Substitutions in a minibinder against a YtkA-like domain-containing protein

The target was a YtkA-like domain-containing protein from Myxococcota, possibly a single domain of it.

Target sequence: MTRITAALFALALAAPLAACTEAEDTDFRDVSEFVDGMGVASDSGAFRVVLSSTDGDLGVGQNDLIVRVGMHDPTDPDAEGRGIPGADIDIDAWMPGAEVSMQSELAVEYLGDGAYAVDNVVLTDEGVWNFDMVITKGSMVETVTLAFDIDELDYR

Starting binder sequence: PEFKEDLSLEEARHKMGATLALKLEFYKDVEEKYPGDTEKIAEEKAKIDKEFELPIEYYKAKLEALQ

The predicted pose of the binder on its target:
């Protein structure tokens, strides 16, 4: 029994050095007004998502949110829909045109009826922030794409 | 009942698929909550079936109209 092993090195070693730091962002979205309890459709339209802040607004600093994830109701698209339990929620937040992004780790806890506490959303600067929310329910992955203009919260 | 959504065929197919996928995820939730309790699992799945009748029939009718 004779084995012939041919080691074919067909690829040239002219591979470019591709180790580049990507430090750009040109994703300038339409900026929405945050309204406590506002409802938005997921990007595909499969979910109805209701956003609340425990402070009643988004601001510079730590934000603790309530995100309610519901099934889209085709007979009443403005309804919150049936709550979806057992989802994972992740949020990426960054300032377009700047090298500023959220570095905090989120704390997520299910509250029932499709509602999730999403705590420790830390926004470090005033200005426009983009938000990419990813909601995963088992095999389903739904995204919510947003942008808000963030100011300091006034306290008396 | 009026169709309140202005959907393309592709959008309607996606929403029907998402509806069916979510129904199956709710089945999995029930199976995990009541492991080995065949009677309770069947009871809870029947409730899920009832809750999903309207949205499934909605998208089925929408898909037929868009053909």
């Amino acid at each position: 029994m004779t084995r012939i092993t041919a080691a074919l090195f067909a690829l040239a070693l002219a591979a470019p050095l591709a180790a580049c730091t990507e430090a750009e962002d040109t994703d300038f979205r339409d900026v929405s007004e945050f309204v406590d309890g506002m409802g938005v459709a997921s990007d595909s339209g499969a979910f109805r998502v209701v956003l609340s802040s425990t402070d009643g607004d988004l601001g510079v600093g730590q934000n603790d949110l309530i995100v309610r994830v519901g099934m889209h109701d085709p007979t009443d698209p403005d309804a919150e829909g049936r709550g979806i339990p057992g989802a994972d929620i992740d949020i990426d937040a960054w300032m377009p045109g700047a090298e500023v992004s959220m570095q905090s780790e989120l704390a997520v806890e299910y509250l029932g009826d499709g509602a999730y506490a999403v705590d420790n959303v830390v926004l470090t600067d005033e200005g426009v922030w983009n938000f990419d929310m990813v909601i995963t329910k088992g095999s389903m992955v739904e995204t919510v794409t947003l942008a808000f203009d963030i100011d300091e919260l006034d306290y008396r | 009942p009026e169709f309140k959504e202005d959907l393309s065929l592709e959008e309607a197919r996606h929403k029907m698929g998402a509806t069916l996928a979510l129904k199956l995820e709710f089945y999995k939730d029930v199976e995990e909550k009541y492991p080995g309790d065949t009677e309770k699992i069947a009871e809870e799945k029947a409730k899920i079936d009832k809750e999903f009748e309207l949205p499934i029939e909605y998208y089925k009718a929408k898909l037929e109209a868009l053909q």

All structures and effects on binding described here came from computational prediction, not from laboratory measurement.

The first variant, p.Lys15His, was predicted to stabilize the complex. In the binder's first helix, Lys15 had rested against target Gly45 and His72, whereas histidine lay against target Ser44 and hydrogen-bonded to its backbone. The pose also shifted. Binder Pro1 gained a backbone hydrogen bond with target Ala41, and binder Phe3 reached Gly39 and Val40, while binder Glu5 and His14 lost their hydrogen bonds to His72 and Ser44. The benefit may have come from the new bond at position 15, the reseating, or both. This became the working design.

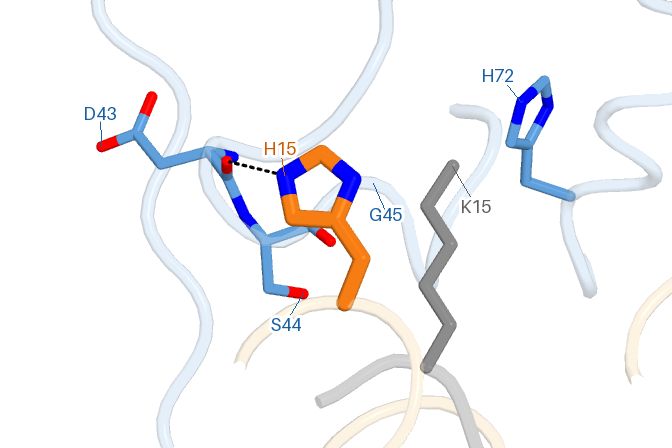
The p.Lys15His site near target Asp43, Ser44, Gly45 and His72, with the old side chain gray, the new one orange and target residues blue. Here and below, any dashes link polar atoms that lie close in one sampled model; the description keeps to bonds found in a majority of the models.

In the second helix, p.Ile48Lys was predicted to diminish binding sharply. Isoleucine had packed against target Arg82, and lysine put a positive charge beside that positive side chain. Repulsion in place of a nonpolar contact was the likely cause, and Ile48 stayed.

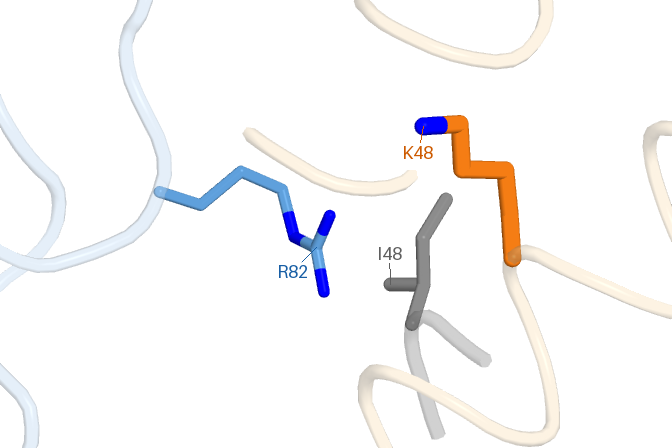
The p.Ile48Lys substitution beside target Arg82.

A boost in binding was predicted for p.Phe52Tyr, one turn further along. Both rings lay against target Met71, whose flexible, sulfur-containing side chain suits aromatic partners. The added hydroxyl made no identified new contact, leaving the gain unexplained. Tyr52 joined His15 in the working design.

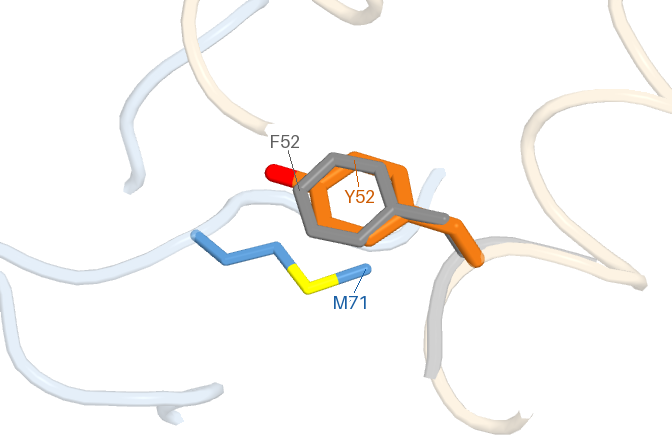
The p.Phe52Tyr substitution beside target Met71.

The p.Phe26Lys variant was predicted to destabilize the complex severely. From the first helix, Phe26 had covered target Met71, Arg82 and Ile84. With lysine, no reliable binding arrangement emerged, so its contacts could not be described. Losing a well-fitted ring and bringing positive charge toward Arg82 could both have contributed. Phe26 was retained.

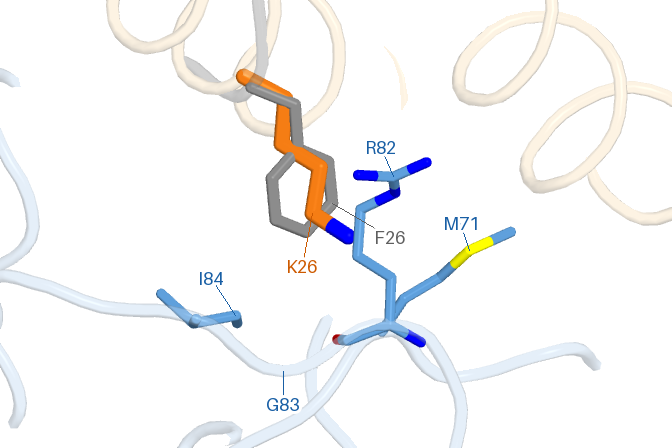
The p.Phe26Lys variant laid onto the earlier design's pose, with target Met71, Arg82, Gly83 and Ile84.

Near the binder's N-terminus, p.Glu2Met left predicted binding essentially unchanged. Glutamate had only grazed target Ala41. Methionine found a nonpolar partner in target Val40, but the backbone bond between binder Pro1 and Ala41 disappeared. The changes may have offset each other or simply mattered little, and the substitution was not kept.

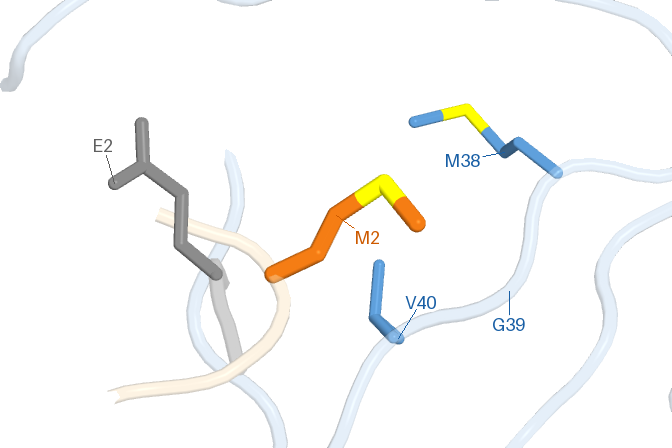
The p.Glu2Met substitution near target Met38, Gly39 and Val40.

Next door, p.Phe3Tyr was predicted neither to stabilize nor to destabilize the complex appreciably. Phe3, in the binder's N-terminal loop, had touched target Gly39, Val40, Ala41, Arg48 and His72. Tyrosine kept only Ala41 and His72, and the Pro1 backbone bond was again lost, suggesting that these contacts contributed little. The working design stayed as it was.

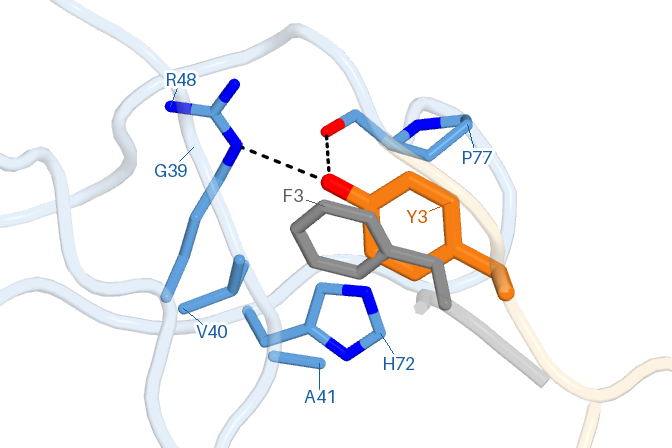
The p.Phe3Tyr substitution with target Gly39, Val40, Ala41, Arg48, His72 and Pro77.

With p.Tyr58Leu, binding was predicted to diminish greatly. Late in the second helix, tyrosine had spanned target Pro74 and Thr75, while leucine reached only Pro74. Binder Phe26 and Glu51 also lost contact with target Met71. Aromatic faces pack well on proline, and a smaller, branched side chain probably could not hold this loop in the same way. Tyr58 remained.

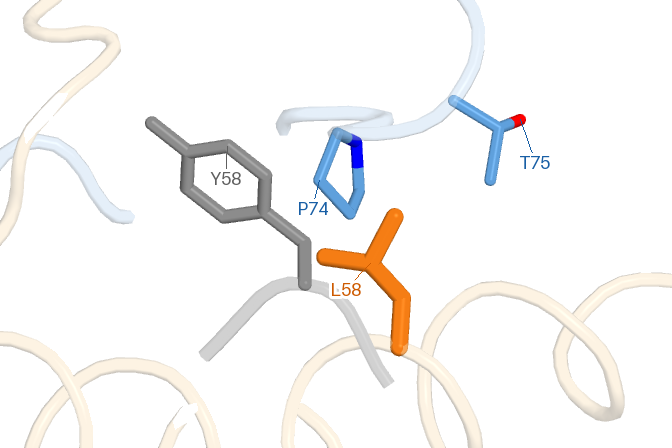
The p.Tyr58Leu substitution beside target Pro74 and Thr75.

Strong destabilization of the complex was predicted for p.Leu22Pro. Leu22, in the first helix, had nestled among target Phe47, Met71, Ile84 and Met140, and proline retained only the methionines. Binder Glu25 lost its hydrogen bonds to target Ser139, although binder His14 gained one to Glu142. Proline is short and lacks the amide hydrogen that a helix needs, so it plausibly both underfilled this hydrophobic site and strained the helix. It was discarded.

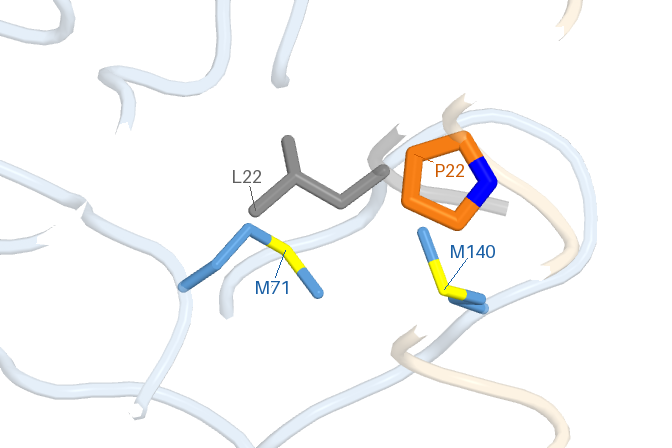
The p.Leu22Pro substitution with target Met71 and Met140, the old binder laid onto the new pose.

The charge reversal p.Glu57Lys had no appreciable predicted effect on binding. Neither side chain made lasting contact with the target from this second-helix position, which probably explained the tolerance. The working design kept Glu57.

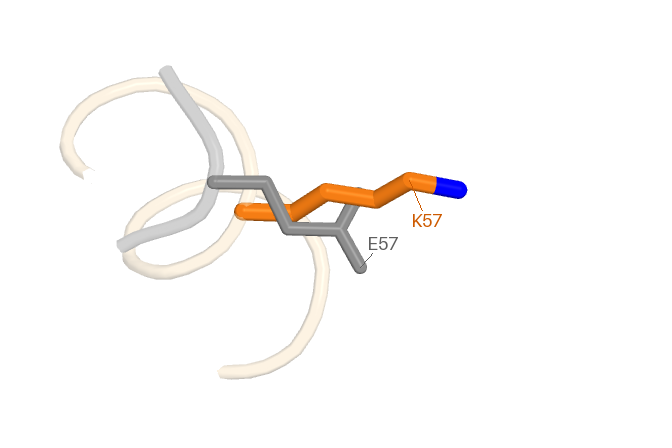
The p.Glu57Lys substitution, with no target residue close enough to draw.

Another variant, p.Phe26Trp, was predicted to diminish binding markedly. Tryptophan still met target Arg82 and Ile84 and added Gly83 and Pro85, but it gave up phenylalanine's contact with Met71. Binder Ile48 also came away from Arg82, and binder Glu25 from Met140. Together with the lysine result, this suggested that the site needed phenylalanine's particular size and shape, with aromatic character alone being insufficient. Phe26 stayed.

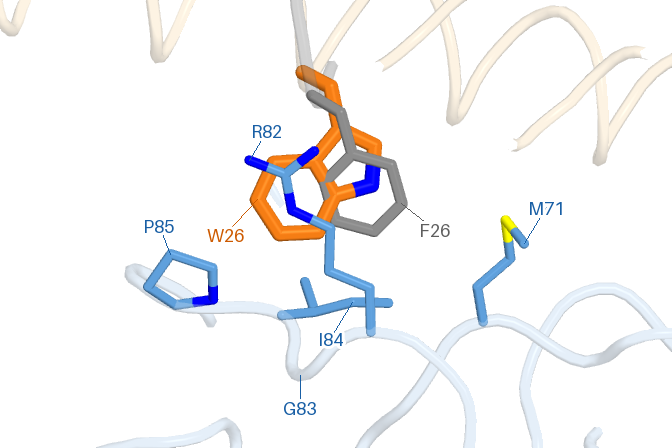
The p.Phe26Trp substitution with target Met71, Arg82, Gly83, Ile84 and Pro85.

For p.Phe3Met, the predicted stability of the complex was about the same. Methionine merely brushed target Ala41, Gly45, His72 and Pro74, in place of the ring's broad packing, and the Pro1 backbone bond was absent. The terminal loop again seemed to bear little load, and the substitution was not adopted.

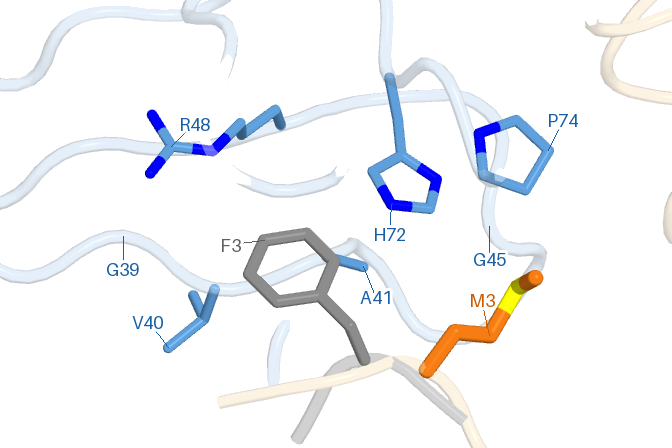
The p.Phe3Met substitution with target Gly39, Val40, Ala41, Gly45, Arg48, His72 and Pro74.

The p.Tyr59Trp substitution was predicted to destabilize the complex substantially. Both residues touched target Pro74 from the second helix, so that contact did not explain the drop. Elsewhere, binder Phe26 and Glu51 lost target Met71, while binder Phe3 and His15 gained Gly45. The bulkier ring may have nudged the binder out of its seat. Tyr59 was kept.

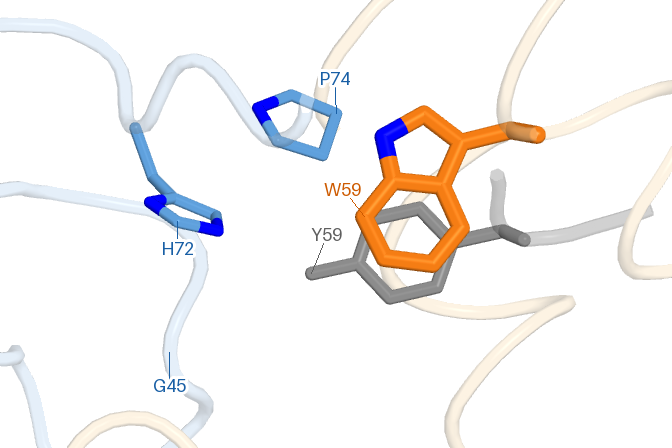
The p.Tyr59Trp substitution near target Gly45, His72 and Pro74.

At the adjacent position, p.Tyr58Trp was predicted to leave binding much as it was. Like tyrosine, and unlike leucine, tryptophan covered both target Pro74 and Thr75. This supported the idea that position 58 needed a ring broad enough to span the pair, with no return on extra bulk. The working design was unchanged.

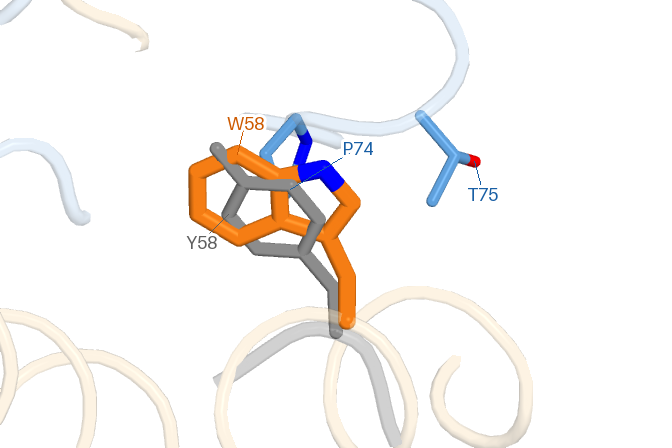
The p.Tyr58Trp substitution beside target Pro74 and Thr75.

Trimming a side chain with p.Phe3Ala made little difference to predicted binding. Alanine had no persistent target contact, and the bond from binder Pro1 to target Ala41 was gone. This was the most direct sign that the ring's packing was dispensable, though alanine offered no advantage and was not kept.

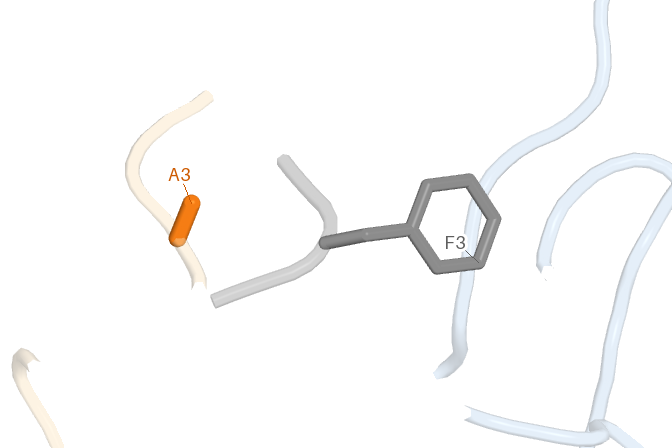
The p.Phe3Ala substitution, with the old binder laid onto the new pose and no target residue close enough to draw.

The p.Phe3Thr variant was predicted to form a complex of similar stability. The small, polar threonine touched target Pro74 instead of phenylalanine's partners, and the Pro1 backbone bond was lost, apparently at no net cost. Phe3 remained in the working design.

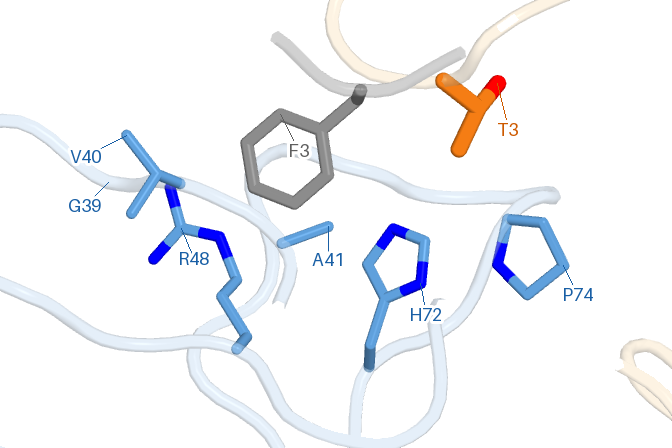
The p.Phe3Thr substitution with target Gly39, Val40, Ala41, Arg48, His72 and Pro74.

With p.Phe3His, binding was predicted to be neither boosted nor diminished to any notable degree. The polar ring did not settle against the target, and the Pro1 backbone bond again went missing. Position 3 appeared indifferent to side-chain chemistry, and histidine was not carried forward.

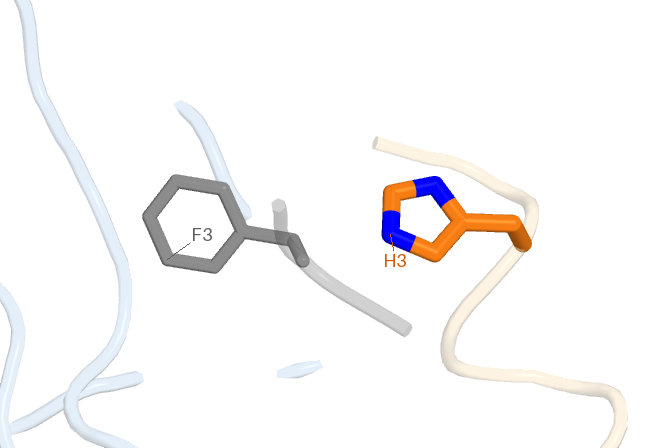
The p.Phe3His substitution, with the old binder laid onto the new pose and no target residue close enough to draw.

The best design overall was p.Lys15His/p.Phe52Tyr. It had a confidently modelled interface and was predicted to bind far better than the starting design.

Final binder sequence: PEFKEDLSLEEARHHMGATLALKLEFYKDVEEKYPGDTEKIAEEKAKIDKEYELPIEYYKAKLEALQ

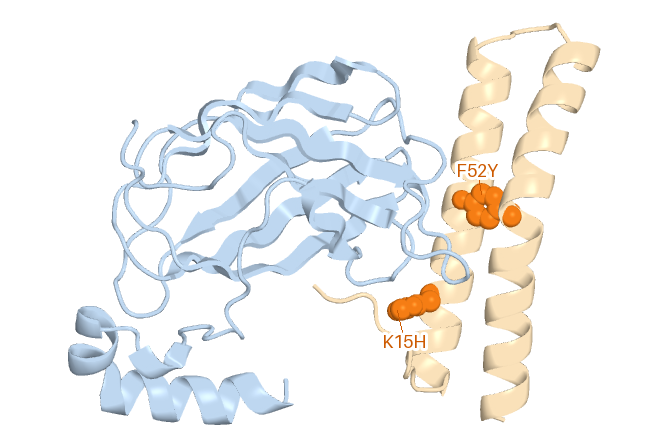
The final complex, with the target pale blue, the binder pale orange and the substituted His15 and Tyr52 side chains as orange spheres.

Overall, the predictions favored a closely fitted hydrophobic center around target Met71 and Ile84, served by binder Leu22 and Phe26, with Tyr52 preferred over phenylalanine against Met71. They also favored aromatic rings on the target's Pro74 loop, with tyrosine or tryptophan at binder position 58 and tyrosine at 59. Histidine at binder position 15 suited target Ser44, and nonpolar Ile48 suited target Arg82. Binder Glu25 hydrogen-bonded to target Ser139, and binder Asp29 and Glu51 formed salt bridges with Lys137 and Arg82, but these positions were never varied, so their importance remained untested.

The predictions disfavored positive charge near target Arg82, proline at binder position 22, leucine at 58, and oversized rings at 26 or 59. Binder positions 2, 3 and 57 tolerated every substitution tried, and Phe3 in particular showed that a residue could touch much of the target while adding little to predicted binding.